A methionine on a loop of Wag31, an actinomycete cell wall synthesis protein, sat among several side chains of a 74-residue helical minibinder. All the structures and outcomes here were computed rather than measured, so every effect on binding is a prediction that no experiment has tested.

Target sequence: MSLTADDVTNVEFGTSPIGKRGYAKHEVDEFLARIENTLNGEDDLTAAEVHHVMFAKPLIGKRGYDEREVDEFLDEVEEELISRSGLSPQPLPGARSETEATLERAEPVQTARVEHFQEN

Starting binder sequence: QNENLAYAYLYYFKKYGYVPEEKYEILYKFFKKQYDEMKEFYNKNPDVSEGRYNKKAKEIEDHLEYLKKKLAQQ

Co-folded model of the target and the binder:
């Protein structure tokens, strides 16, 4: 089944295990809002941006979301965005050549935090 | 968009369990660039969760090691 904006609205993550800080909840929540908007056609996150997003550690004394649970959900989001993009190894005549040229010219995806903590 | 990179990764490496021989060098160069960018980002952003960085870096390291071995066998 495909992943929907309602799935993002309803997703729940556990708190990080004792001894692990997890991900800052406000950064994850903010990114989830961008994902939800993207799935509704109101934002333009890409699979690559989901793949490379980073989150801050929680403030000292606070517990974040469980990293594994967040990462697993983001992997599902990434796969959904790839599916929606229509990219494939052979979409049209010359696609194999286009894929190779794209890889040769590809720049690294900027590793980024949610905009509150990453200034570019 | 760098969606092509994620898709190429899924298509060649994860989906088939192998990489076509003519793609070894171009993928190695691409993953090396990505790895270096990620390391630089992490060094400049010490408040980032180490777990996610380590997971992503390990994935690329494994890909680079695989490709390095294949290139040496040529």
């Amino acid at each position: 089944m495909s992943l929907t904006a309602d799935d993002v609205t309803n997703v729940e993550f556990g708190t990080s295990p004792i001894g692990k800080r997890g991900y800052a909840k406000h950064e994850v929540d903010e990114f989830l809002a961008r994902i939800e908007n993207t799935l509704n056609g109101e934002d333009d996150l890409t699979a690559a941006e989901v793949h490379h997003v980073m989150f801050a550690k929680p403030l000292i004394g606070k517990r974040g979301y469980d990293e594994r649970e967040v990462d697993e959900f983001l992997d599902e989001v990434e796969e959904e965005l790839i599916s929606r993009s229509g990219l494939s190894p052979q979409p049209l005549p010359g696609a194999r050549s286009e894929t190779e040229a794209t890889l040769e010219r590809a720049e690294p995806v900027q590793t980024a935090r949610v905009e509150h903590f990453q200034e570019n | 968009q760098n969606e092509n990179l994620a898709y190429a990764y899924l298509y060649y490496f994860k989906k088939y369990g192998y990489v076509p021989e003519e793609k070894y060098e171009i993928l190695y160069k691409f993953f090396k660039k990505q790895y270096d960018e990620m390391k630089e980002f992490y060094n400049k952003n010490p408040d980032v969760s180490e777990g996610r960085y380590n997971k992503k870096a390990k994935e690329i390291e494994d890909h680079l090691e695989y490709l390095k071995k294949k290139l040496a066998q040529q």

That methionine was the target's Met54. The binder's second and third helices, and the loop between them, lay against it and reached along the target to Leu103 and Pro108. Each round mutated the working design, the best binder so far, and was compared with it.

Round 1 tried p.Phe30Leu in the binder's second helix, where the phenylalanine rested on target Ala106. The score was essentially unchanged, and Phe30 stayed. Leucine reached the same alanine, suggesting that this contact did not require a ring.

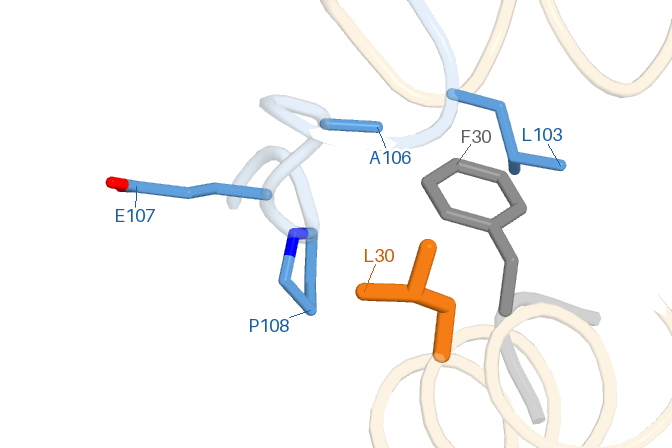
Close-up of p.Phe30Leu by target Ala106 and Pro108, with the old side chain gray, the new one orange and target residues blue. Here and below, any dashes link polar atoms that lie close in one sampled model; the text goes by what most predictions agree on, which may be fewer bonds.

Round 2 introduced p.Gly51Tyr in the third helix, where glycine only grazed target Glu67. The mutation was computed to be favorable and entered the working design. Tyrosine lay against Glu67, although binder Ser49 lost its hydrogen bond to that residue. The ring probably covered surface that glycine left bare, and replacing glycine may also have steadied the helix.

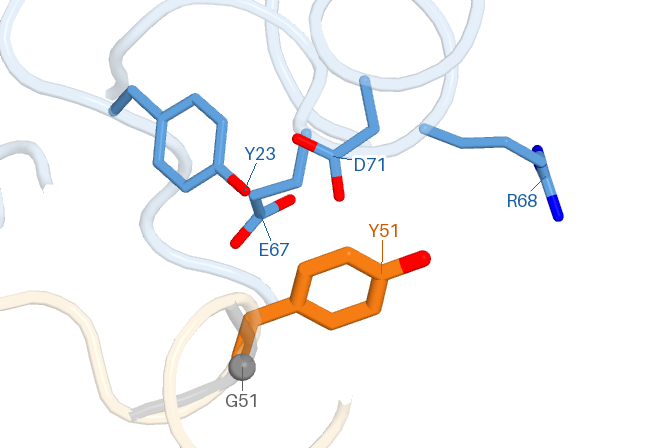
The p.Gly51Tyr mutation with target Tyr23, Glu67, Arg68 and Asp71.

Round 3 combined p.Val48Trp + p.Arg52Phe. The loop valine touched target Met54 and Arg113. The third-helix arginine lay against target Tyr23, Val53, Met54 and Phe55, hydrogen-bonded to the backbone of Val50, His51 and Val53, and formed a salt bridge with Asp71. The pair was far inferior by the score and was dropped. The binder could not be placed reliably. Phenylalanine cannot supply arginine's polar bonds, and tryptophan may have crowded the loop, but their effects were not separated.

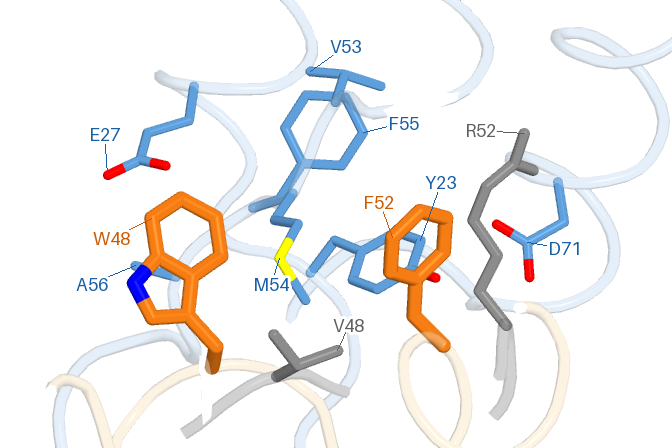
The p.Val48Trp + p.Arg52Phe pair with target Tyr23, Met54, Phe55 and Asp71.

Round 4 changed that arginine alone with p.Arg52Glu, reversing the charge that faced target Asp71. This variant was predicted to bind far worse, so Arg52 remained. Again no trustworthy binding geometry emerged. Glutamate would likely be repelled by Asp71 and could not donate hydrogen bonds to the target's backbone carbonyls.

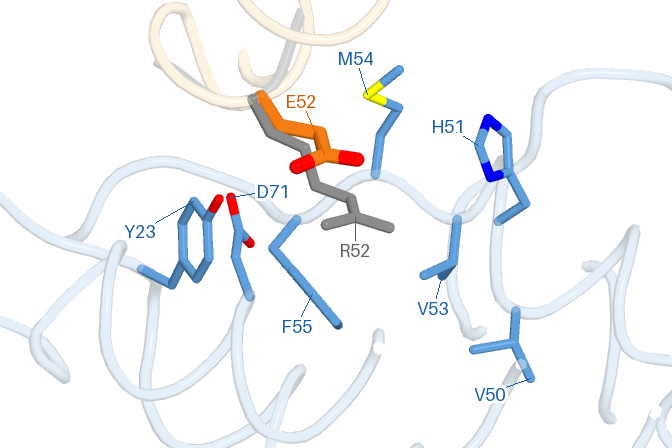
The p.Arg52Glu variant laid onto the earlier pose, by target Val50, His51, Val53 and Asp71.

In round 5, p.Pro46His replaced a loop proline that made only glancing contact with target Lys57. It was computed to be neutral and was not kept. Histidine's contact was just as slight, consistent with a side chain at the edge of the interface.

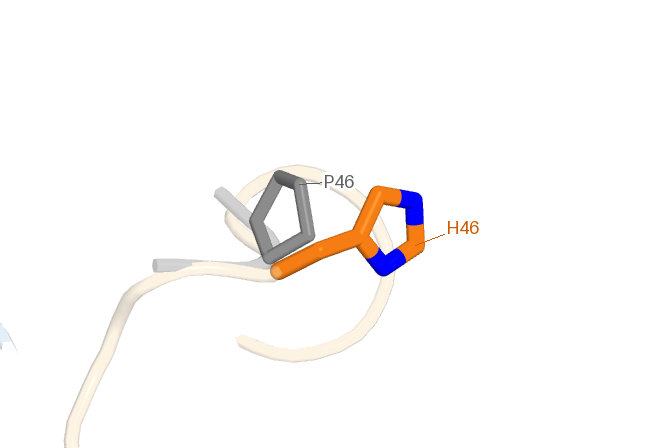
The p.Pro46His mutation, with no target residue close enough to be drawn.

Round 6 lengthened the neighboring residue with p.Asp47Glu. The aspartate shared a main-chain hydrogen bond with target Lys57 and a salt bridge with Arg113. Predicted binding was about the same, and Asp47 stayed. Glutamate preserved both interactions, so either acid apparently served.

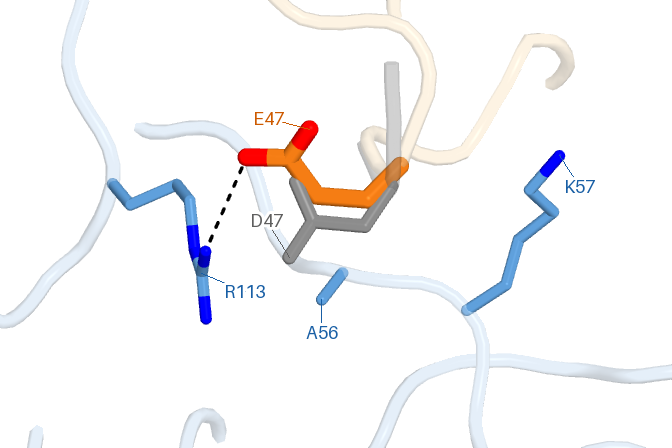
The p.Asp47Glu mutation beside target Ala56, Lys57 and Arg113.

Round 7 paired p.Lys33Arg + p.Glu37Leu in the second helix. The lysine touched target Pro108, while the glutamate contacted Gln110 and hydrogen-bonded to Thr111. The pair was superior by the score, and both mutations were carried forward. Arginine and leucine each lay against Pro108, and the bonds to Thr111 disappeared. Covering the nonpolar proline may have outweighed those bonds, though neither mutation could be credited alone.

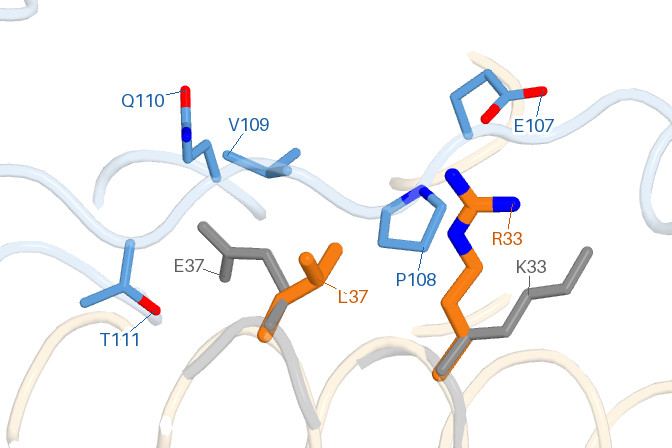
The p.Lys33Arg + p.Glu37Leu pair along target Glu107, Pro108, Gln110 and Thr111.

Round 8 tested p.Ser49Asp in the loop, where serine touched target Tyr23 and made a main-chain hydrogen bond with Phe55. The score hardly moved, and serine was retained. Aspartate kept both contacts and reached target Lys57, but also approached the like-charged Glu67. The attraction and repulsion may have canceled.

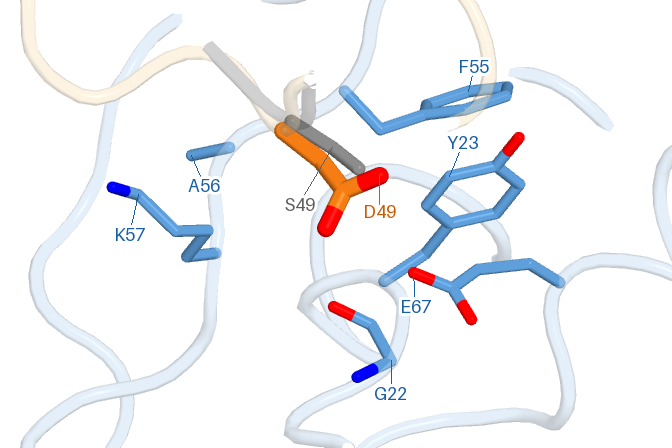
The p.Ser49Asp mutation among target Tyr23, Phe55, Lys57 and Glu67.

Round 9 moved to the first helix with p.Tyr7Gln. The tyrosine lay across target Ala48, His51 and His52 and hydrogen-bonded to His52. The change was computed to be unfavorable and was discarded. Glutamine touched only Ala48, probably lacking the reach and broad face needed to engage the histidines.

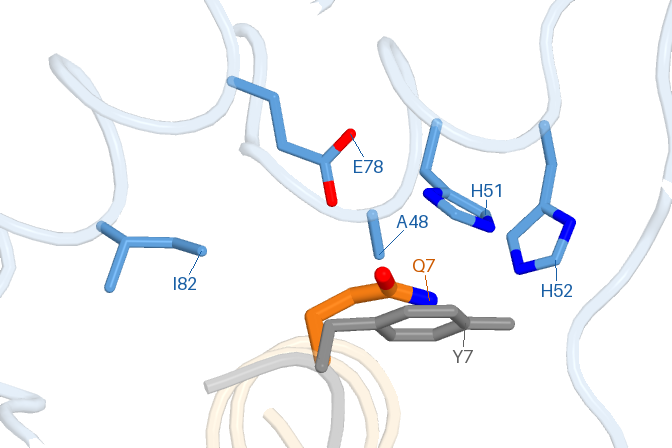
The p.Tyr7Gln mutation facing target Ala48, His51 and His52.

In round 10, p.Leu5Gln altered a first-helix residue nestled against target Leu87 and Leu103. The variant was level by the score, leaving the working design as it was. Glutamine kept Leu87 and exchanged Leu103 for Thr99, so this seemingly greasy spot appeared to tolerate a polar side chain.

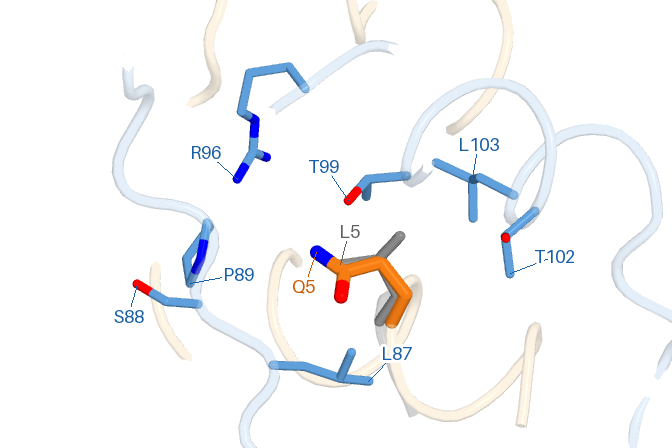
The p.Leu5Gln mutation among target Leu87, Thr99 and Leu103.

Round 11 tried p.Gln34Tyr in the second helix. The glutamine touched target His52 and Pro108 and hydrogen-bonded to the backbone of Val109. The variant was predicted to bind worse and was set aside. Tyrosine hydrogen-bonded to His52 but lost Pro108 and Val109, while the binder shifted and shed several first-helix contacts. The ring was probably too bulky for the space.

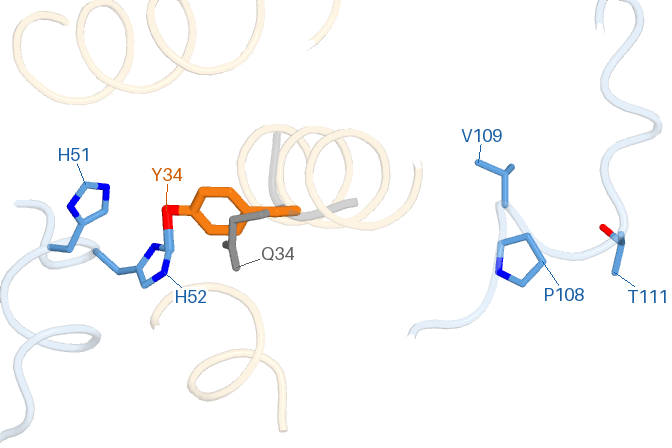
The p.Gln34Tyr mutation between target His52, Pro108 and Val109.

Round 12 brought p.Lys23Met to the second helix, where lysine then rested on target Thr99. Its computed effect was negligible, and it was not adopted. Methionine touched Thr99 and Glu100, suggesting that the positive charge contributed little.

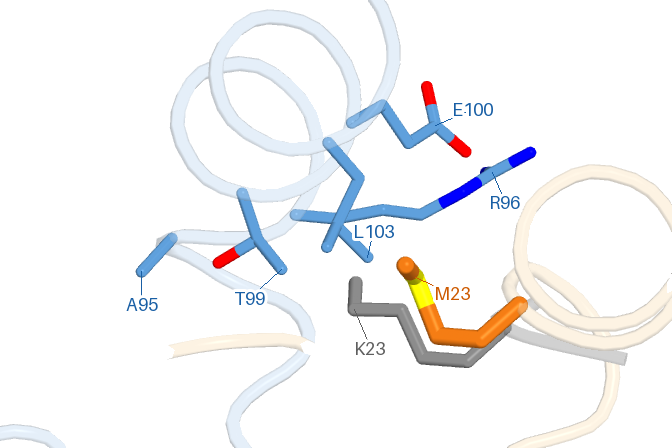
The p.Lys23Met mutation near target Thr99, Glu100 and Leu103.

Round 13 joined p.Tyr16Phe + p.Arg52Lys. The first-helix tyrosine hydrogen-bonded to target Gln90, and the arginine held its network around Val53 and Asp71. Together they were computed to be strongly unfavorable, and neither was kept. Phenylalanine lost the Gln90 bond and rested on target Pro89. Lysine kept the backbone hydrogen bonds but lost Asp71, Tyr23, Met54 and Phe55. Arginine's flat, branched tip may be needed to reach all these partners, although the tyrosine mutation could have shared the cost.

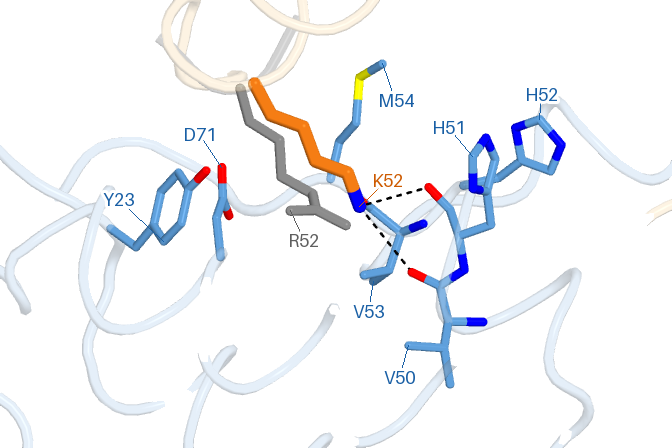
The p.Arg52Lys mutation with target Tyr23, Val53, Met54 and Asp71.

Round 14 returned to the lysine on target Thr99 with p.Lys23Gln. Predicted binding again held steady, and Lys23 stayed. Glutamine settled on target Leu103 instead, another sign of a permissive position.

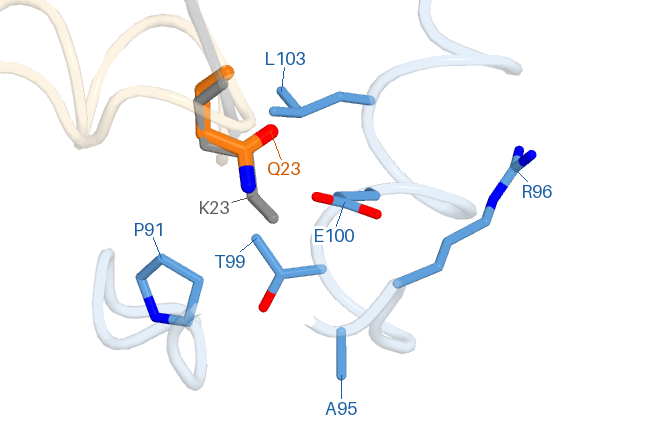
The p.Lys23Gln mutation near target Thr99, Glu100 and Leu103.

In round 15, p.Asn4Asp changed a first-helix asparagine that hydrogen-bonded to the backbone of target Ala47. This variant was predicted to bind better and became the working design. Aspartate bonded to the backbone of both Ala47 and Ala48 and pressed against Ala47. These alanines begin a target helix, whose free amide groups and partial positive charge probably suited a carboxylate.

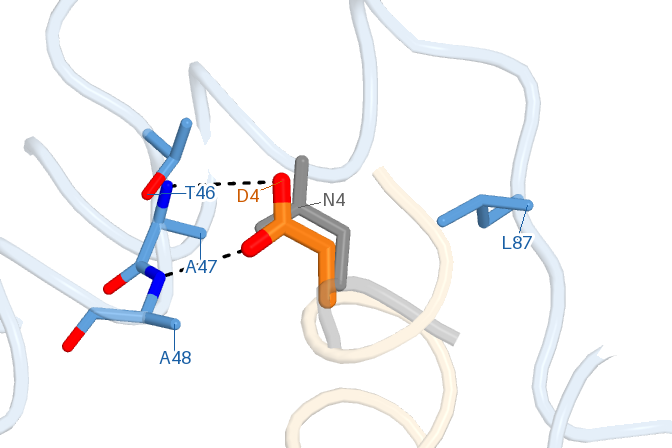
The p.Asn4Asp mutation beside target Thr46, Ala47 and Ala48.

Round 16 combined p.Tyr9Leu + p.Tyr12Trp in the first helix. Both tyrosines lay on target Pro89, and Tyr9 also hydrogen-bonded to its backbone and touched Leu103. The pair proved far inferior by the score and was dropped. Leucine contacted Thr99 and Leu103 but lost Pro89, whereas tryptophan spread over Leu87, Ser88, Pro89 and Pro91 and bonded to the Ser88 backbone. Losing the grip of Tyr9 may have mattered, but the contacts did not readily explain so large a fall.

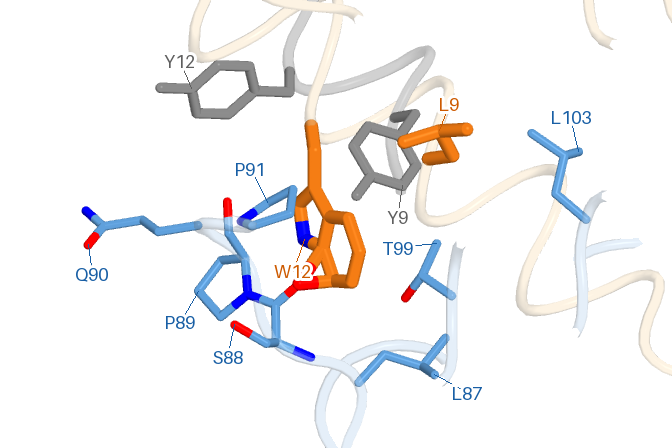
The p.Tyr9Leu + p.Tyr12Trp pair by target Ser88, Pro89, Pro91 and Leu103.

Round 17 repeated p.Arg52Glu on the updated working design, whose arginine still bridged the target's backbone and Asp71. It was computed to be highly unfavorable and was rejected. The binder again had no dependable placement, suggesting that gains elsewhere could not replace this anchor.

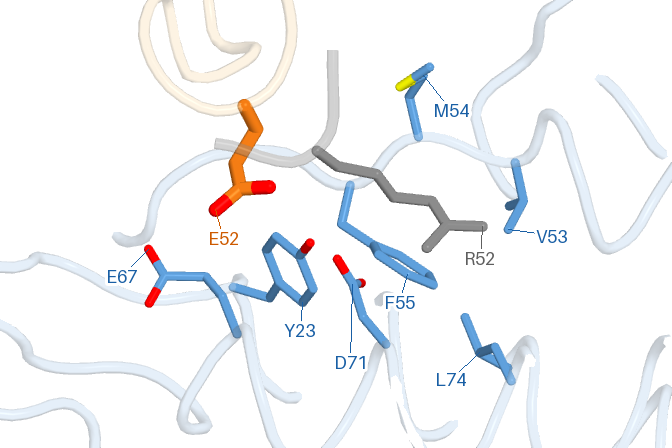
The p.Arg52Glu variant superimposed on the earlier pose, by target Tyr23, Val53 and Asp71.

The best design overall came from round 15 and carried p.Asn4Asp + p.Lys33Arg + p.Glu37Leu + p.Gly51Tyr. It was far superior to the start by the score, and its interface was modeled with confidence.

Final binder sequence: QNEDLAYAYLYYFKKYGYVPEEKYEILYKFFKRQYDLMKEFYNKNPDVSEYRYNKKAKEIEDHLEYLKKKLAQQ

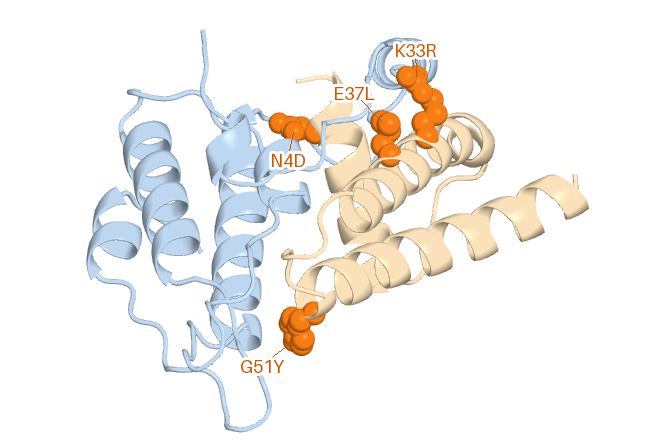
The whole final complex, with the target pale blue, the binder pale orange and side chains that differ from the start as orange spheres.

For this target, the predictions favored above all an arginine at binder position 52, linking the target's Val50, His51 and Val53 backbone to Asp71. They also favored binder Asp4 at the start of the target's Ala47 helix, Tyr7 across its histidines, Gln34 against its Val109 backbone and Tyr51 over its Glu67. Binder Arg33 and Leu37 were favored as a pair on target Pro108, and Tyr9 and Tyr12 as a pair on Pro89. Binder positions 5, 23, 30, 46, 47 and 49 tolerated the substitutions tried. The predictions argued against reversing the charge at binder position 52 or otherwise replacing its arginine, putting a bulky ring at 34, or giving up the ring at 7.